# Shaping a minibinder for ribonuclease P protein component 4

Our target is ribonuclease P protein component 4, a subunit of the enzyme that trims the 5′ ends of precursor tRNAs. The site we are looking at is mostly helical, with hydrophobic side chains set among many arginines and lysines.

Here is the target sequence: MLSKKEIAKKRIEKLFELAEEELRKGNLERTKRYIYLARKIGMKCQYTLPRELKRKFCKKCNMLLIPGISCEVRLNKKTKTINIKCFNCNYIKRYPYGKQDRGEFNKTRRKIEK

And here is our starting minibinder, 76 residues long: MKELVEEAKKILENFDKDEEEAYEKLFKIFTQAEKMKDKELFKELYEIVKEAYKKNKSKELKHIKIELEYFLPLFQ

Computed backbone of the complex, before any changes:
């Protein structure tokens, strides 16, 4: 018997798969609805979306983020950040580009948390 | 709100003529049932979509069925 969180995880993964299919077809409203539904399932079932999935959508408008299709990725060498601009709502999410390295981020987090 | 159910059935009877148009009309009906907070209406809509999918294994009907199936437990 699958737990509530295991069911939520499987449904969320399926919804992200469907969202990508629809985005590649140009069906933006369906894409956003599937991402919206995945987020609602996570909240209802008390399942926190893993970081990998949180990075795949715009938190402002629910658009699935695929570089070159729904978002633009640029390196800003002056600020040493990776800037991801959502084409649907123009929100820009910024990451320090040393933080893209999971090893570097994990090392920093462990030292700071003490 | 039998009116929405009969409208949905009519749309589903002609689903293959224009799947995109049919989806858009059905989506409006599902959204209205959600706004009305009418869980029984939503369940009935899910059942007729499920029955339509048994008769027509279209990819679009499968996606609609999944959307309703996944949303139903979120009803309050």
């Amino acid at each position: 018997m699958l737990s509530k969180k295991e069911i939520a995880k499987k449904r969320i993964e399926k919804l992200f798969e469907l969202a990508e299919e629809e985005l590649r077809k140009g069906n933006l409203e369906r894409t956003k609805r599937y991402i919206y539904l995945a987020r609602k399932i996570g909240m209802k079932c008390q399942y926190t979306l893993p970081r990998e999935l949180k990075r795949k959508f715009c938190k402002k408008c629910n658009m699935l983020l695929i570089p070159g299709i729904s978002c633009e990725v640029r390196l800003n060498k002056k600020t040493k950040t990776i800037n991801i601009k959502c084409f649907n709502c123009n929100y820009i999410k910024r990451y320090p580009y040393g933080k893209q390295d999971r090893g570097e981020f994990n090392k920093t987090r462990r030292k700071i948390e003490k | 709100m039998k009116e929405l159910v009969e409208e949905a059935k009519k749309i589903l009877e002609n689903f293959d003529k224009d799947e995109e148009e049919a989806y858009e009309k059905l989506f409006k009906i599902f959204t209205q049932a959600e706004k009305m907070k009418d869980k029984e209406l939503f369940k009935e809509l899910y059942e007729i979509v499920k029955e339509a999918y048994k008769k027509n294994k279209s990819k679009e009907l499968k996606h609609i069925k999944i959307e309703l199936e996944y949303f139903l437990p979120l009803f309050q």

The binder meets the site with two helices. From helix 2, Y23 and F27 rest against target R30 and R33. From helix 4, H63, Y70, F71 and L74 cover target L18, L15, L37 and I41, respectively.

Every structure and binding effect you will meet is a computer prediction, not a measurement. In each round, a script makes replacements in the best design so far, which we call the current lead.

## Round 1: E34Q/E69K

We begin with E34Q/E69K, which underperforms the starting design in silico. Binder E34 only grazes target R33, as E69 does target R11, and the variant cannot be placed reliably. Removing one negative charge and reversing another beside these arginines may cost attraction, even where direct contact is light.

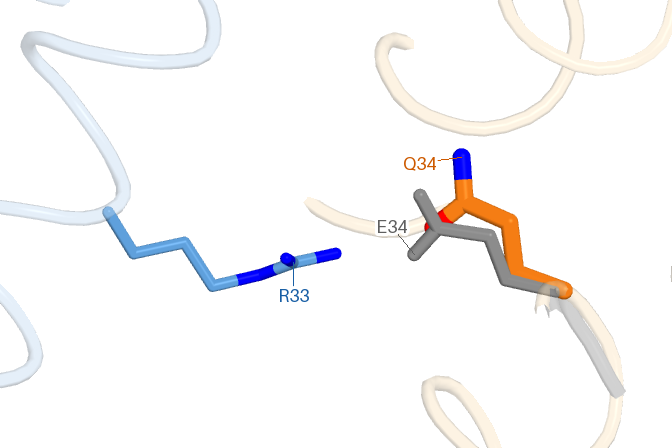
E34Q near target R33, with the variant laid onto the earlier design's pose; in close-ups, the old side chain is gray, the new one orange and target residues blue. Throughout, dashed lines are the polar contacts of just the one model drawn; some don't hold up in repeat predictions, and the text doesn't count them.

## Round 2: F27D/F71I

Next comes F27D/F71I, and the calculation disfavors it. In the current lead, F27 lies against target R33 and F71 against target L37. We get no trustworthy arrangement for the variant. Aspartate might seem a natural partner for arginine, but its charge may not repay the loss of both broad rings.

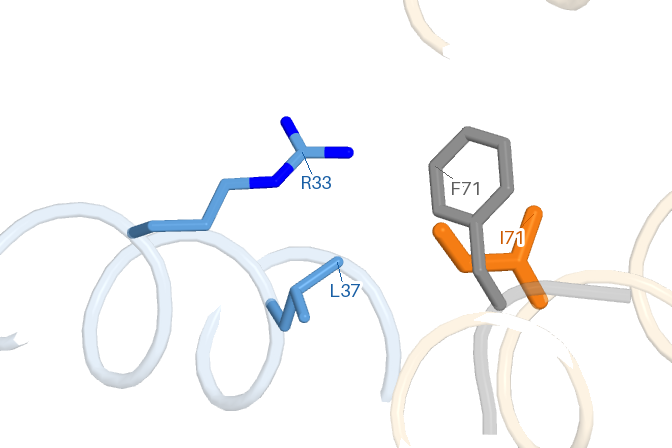
F71I, shown with target R33 and L37.

## Round 3: Y23F/F71Y

With Y23F/F71Y, the design underperforms in silico. The binder ring against target R30 loses a hydroxyl, while the one against target L37 gains one. Either could be a mismatch in polarity, but the variant's placement is too uncertain to tell us.

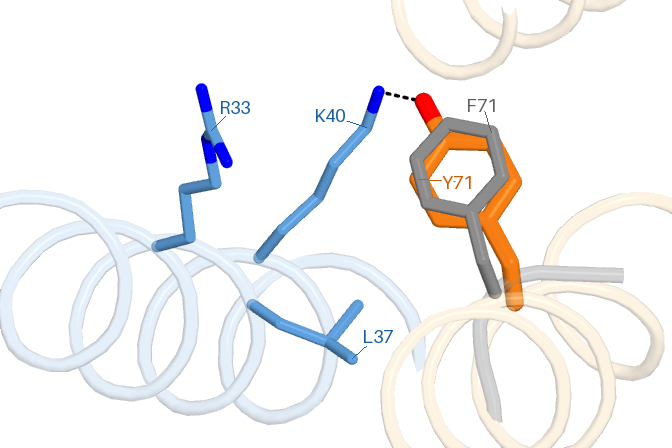
F71Y among target R33, L37 and K40.

## Round 4: E20T/H63W

The pair E20T/H63W is disfavored by the calculation, so the starting design remains the current lead. Its E20 forms a salt bridge with target R30, and its H63 touches target L18. Threonine has no charge for that bridge, and tryptophan may be too bulky, though we have no dependable model of either.

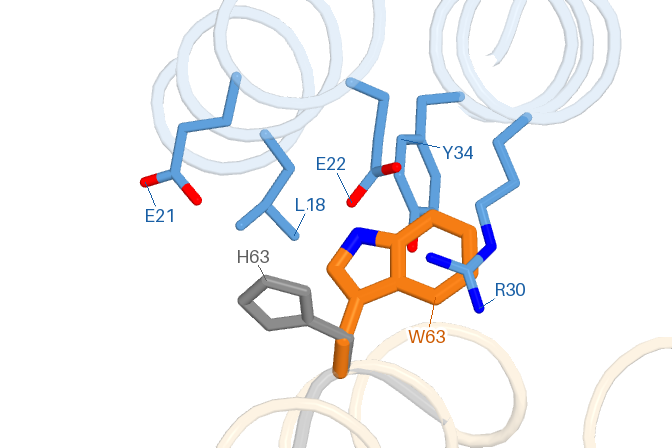
H63W laid onto the earlier design's pose, with target L18, E21, E22, R30 and Y34.

## Round 5: Y23H/E40N

Now take Y23H/E40N, which outperforms the current lead in silico by a wide margin. Binder H23 still lies against target R30, as the tyrosine does, but adds a hydrogen bond to it. An unprotonated histidine nitrogen is a good acceptor for arginine. Binder E20 also gains a hydrogen bond to target N27, in a loop.

Binder position 40, on helix 3, has no lasting contact with the target before or after. That makes histidine the easier explanation, but the replacements are not tested apart. We carry both forward.

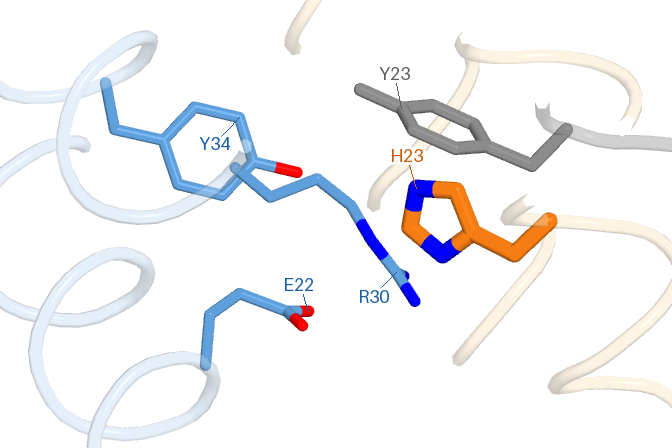
Y23H beside target E22, R30 and Y34.

## Round 6: E67A/L74I

When we make E67A/L74I, the result is strongly disfavored by the calculation. In the current lead, E67 pairs with target R33 and leans on Y34, while L74 nestles against target K40, I41 and K44. No reliable complex emerges for the variant. Alanine removes the charge, and isoleucine branches closer to the backbone than leucine, which may spoil the fit.

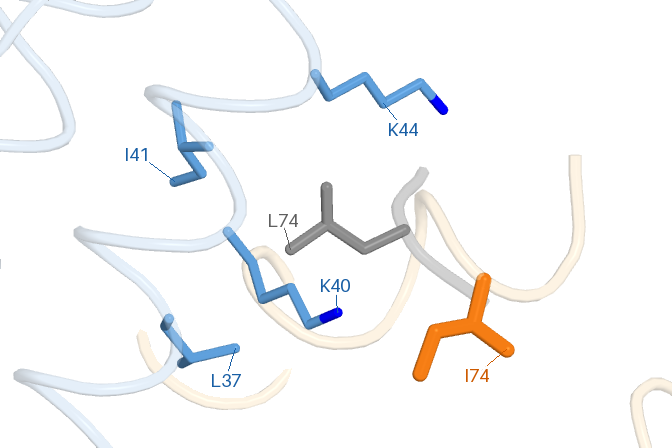
L74I laid onto the earlier design's pose, with target L37, K40, I41 and K44.

## Round 7: E20H/P73Y

E20H/P73Y underperforms badly in silico. Binder E20, although close to the like charge of target E22, bridges to R30 and hydrogen bonds to N27. Binder P73 has a backbone hydrogen bond with target K44. The new contacts are unresolved, but losing the acid plausibly hurts, and replacing proline may reshape the end of helix 4.

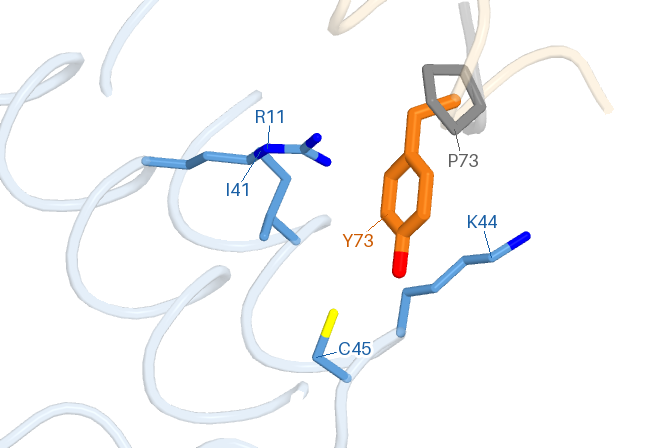
P73Y with target R11, I41, K44 and C45.

## Round 8: E20D/P73V

At the same positions, E20D/P73V is heavily disfavored by the calculation. Again we cannot say where the binder sits. Aspartate keeps the charge but may be too short to engage target R30 and N27 in the same way. Alternatively, the trouble in both rounds may be the missing proline near target K44.

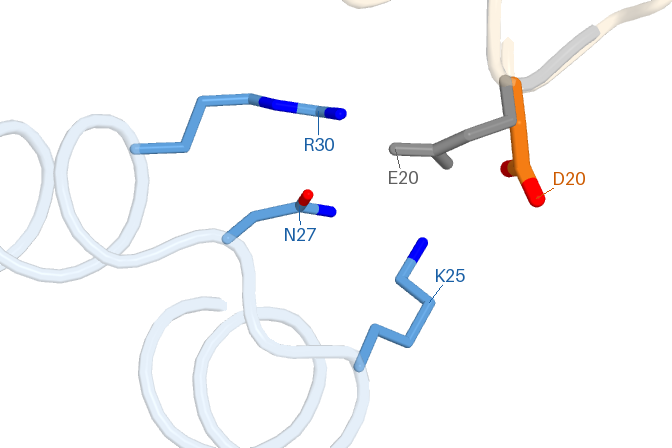
E20D laid onto the earlier design's pose, near target K25, N27 and R30.

## Round 9: E24Y/I66Y

Moving to E24Y/I66Y, we find a variant that greatly underperforms in silico. Binder E24 makes a salt bridge with target R30, and I66 just brushes target K14 and L18. Tyrosine cannot supply that bridge, and the larger rings may crowd the interface. With no credible placement, that remains a guess.

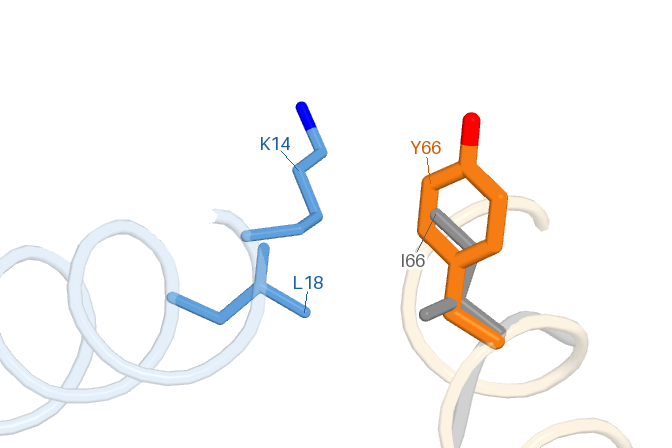
I66Y next to target K14 and L18.

## Round 10: Y70L/L74F

Given Y70L/L74F, the calculation strongly disfavors the design. Binder Y70 spreads across target R11, K14 and L15, while L74 meets target K40, I41 and K44. Exchanging aromatic and aliphatic character leaves the binding geometry undetermined. Perhaps each patch needs a particular shape as well as a hydrophobic partner.

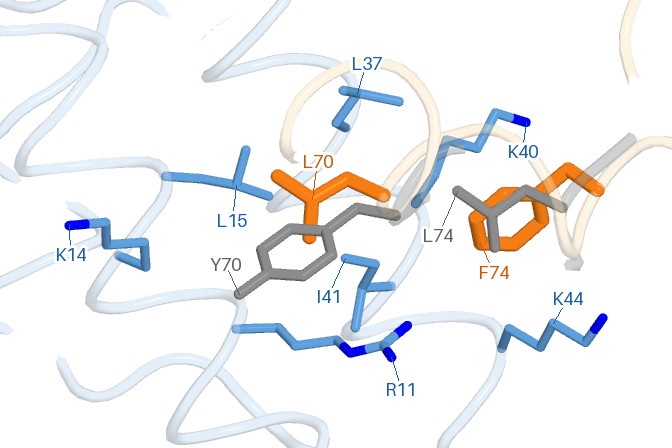
Y70L/L74F laid onto the earlier design's pose, with target R11, K14, L15, L37, K40, I41 and K44.

## Round 11: F27Y/L74N

The combination F27Y/L74N underperforms in silico by a large margin. Binder F27 lies across target E29, R30 and R33, and L74 covers the patch around target I41. Both replacements add polarity where nonpolar contact seems useful, although the prediction is too unsure to show what they touch.

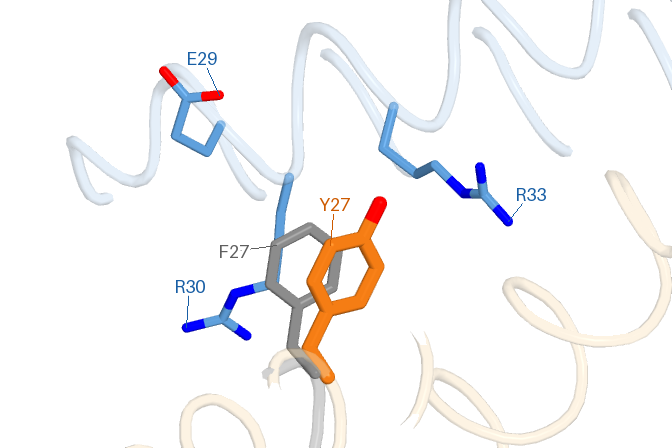
F27Y laid onto the earlier design's pose, against target E29, R30 and R33.

## Round 12: E24D/F30D

The pair E24D/F30D is favored by the calculation. Binder D24 keeps the salt bridge to target R30 with a shorter side chain, while binder position 30 has no persistent target contact in either form.

Around them, the contacts shift. Binder E20 trades its hydrogen bond to target N27 for a backbone hydrogen bond with R30. Binder E67 gives up its salt bridge to target R33 and hydrogen bonds to Y34, and binder E34 gains a hydrogen bond to target Y36. Extra negative charge may also suit this basic site, but we cannot divide the credit. Both replacements join the current lead.

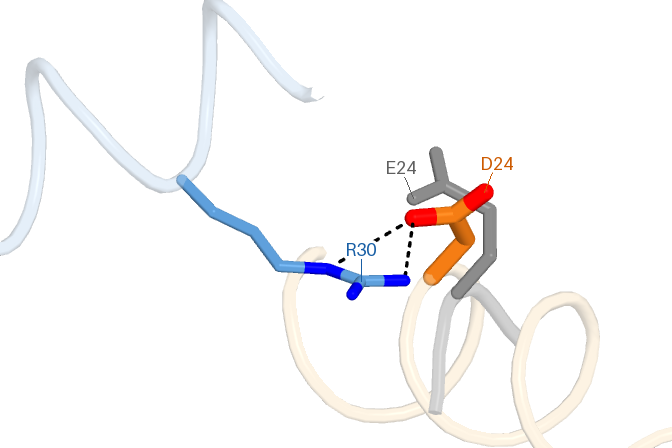
E24D with target R30.

## Round 13: F27L/E34F

Now consider F27L/E34F, which the calculation sharply disfavors. By this point, binder E34 has a salt bridge to target R33 as well as its hydrogen bond to Y36, and phenylalanine can offer neither. Leucine also presents less surface to target E29, R30 and R33. Both losses are plausible causes, but the modelled complex is too doubtful to confirm them.

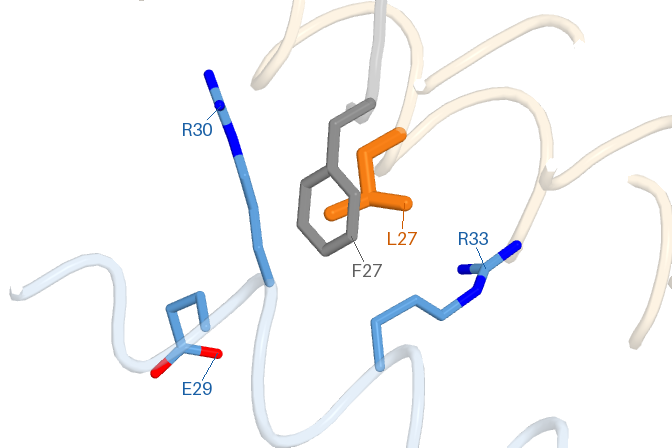
F27L beside target E29, R30 and R33.

## Round 14: F27L/P73L

With F27L/P73L, the design underperforms severely in silico. Here we can inspect the new contacts. Binder L27 keeps target R30 and R33 but loses E29. Binder L73 settles against target I41, whereas the proline only skims R11 and K44.

The rest of helix 4 changes partners too. Binder Y70 and L74 pick up target L37, and F71 picks up target R33. Meanwhile, binder I66, Y70 and L74 lose target L18, K14 and K44, respectively. It looks as though the helix shifts, and the new contacts fail to make up for the old.

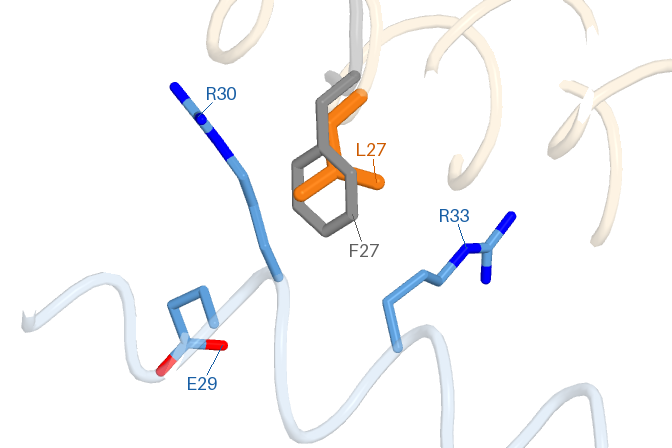
F27L in this variant, with target E29, R30 and R33.

## Round 15: T31I/H63N

Next is T31I/H63N, and it outperforms the current lead in silico. Binder T31 has no regular partner on the target, whereas I31 lightly touches R33. Binder H63 rests on target L18, whereas the smaller N63 only grazes L18, E22 and Y34. Such faint contacts do not explain the gain. We keep both replacements.

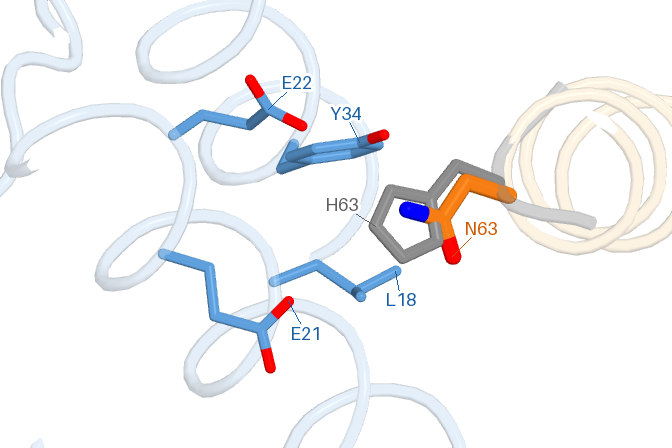
H63N among target L18, E21, E22 and Y34.

## Round 16: F27W/L74Q

F27W/L74Q is strongly disfavored by the calculation. Tryptophan enlarges the binder ring facing target E29, R30 and R33, and glutamine puts an amide where leucine meets target K40, I41 and K44. The variant finds no convincing position, so we can only suspect crowding, lost hydrophobic contact or both.

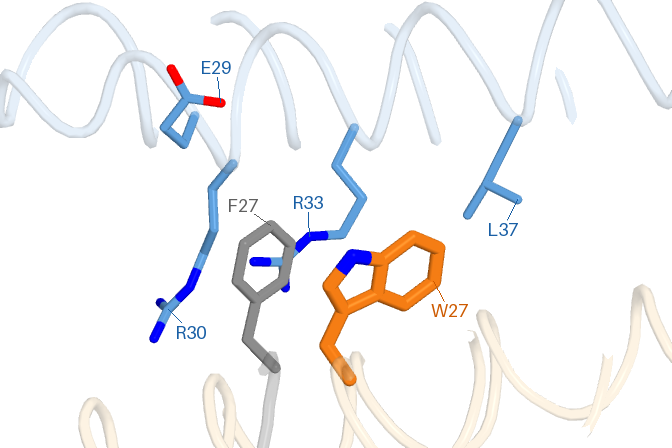
F27W with target E29, R30, R33 and L37.

## What this target asks of a binder

The best design overall comes from round 15. It carries Y23H/E24D/F30D/T31I/E40N/H63N, far outperforms the start in silico, and has a confidently predicted interface.

Here is its sequence: MKELVEEAKKILENFDKDEEEAHDKLFKIDIQAEKMKDKNLFKELYEIVKEAYKKNKSKELKNIKIELEYFLPLFQ

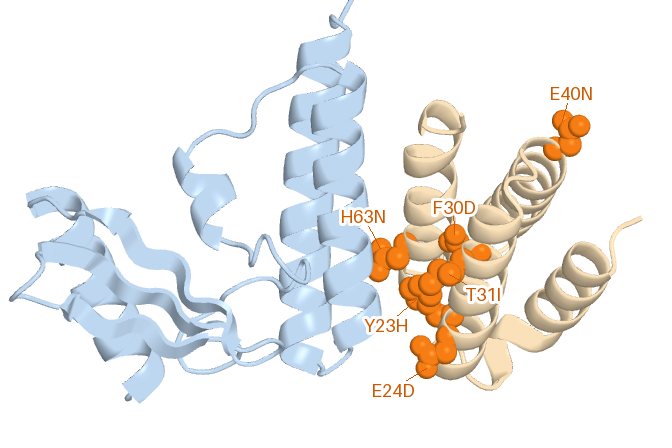
The whole final complex, with the target pale blue, the binder pale orange and side chains that differ from the start as orange spheres.

So what should you take away? Replacements always come in pairs here, so our lessons about single positions are inferences.

The predictions favor surrounding target R30 with acids and a hydrogen bond acceptor: binder E20, D24 and E60 supply salt bridges, and H23 supplies a hydrogen bond and ring contact. Further out, binder E34 engages target R33 and Y36, E67 hydrogen bonds to target Y34, and E69 and K59 pair with target R11 and E21.

They also favor keeping the original hydrophobic shapes. That means phenylalanine at binder position 27 across target E29, R30 and R33, and isoleucine at 66 on target L18. It means tyrosine at 70 over target R11, K14, L15 and I41, phenylalanine at 71 on target L37, and leucine at 74 against target K40, I41 and K44. At binder position 63, a small polar side chain appears sufficient.

As for what to avoid, every variant that replaces binder E20, F27, F71, P73 or L74 is disfavored, even when the change looks conservative. So is every variant that removes a negative charge facing a target arginine. The predictions favor a binder that preserves its hydrophobic fit and tunes the residues around it.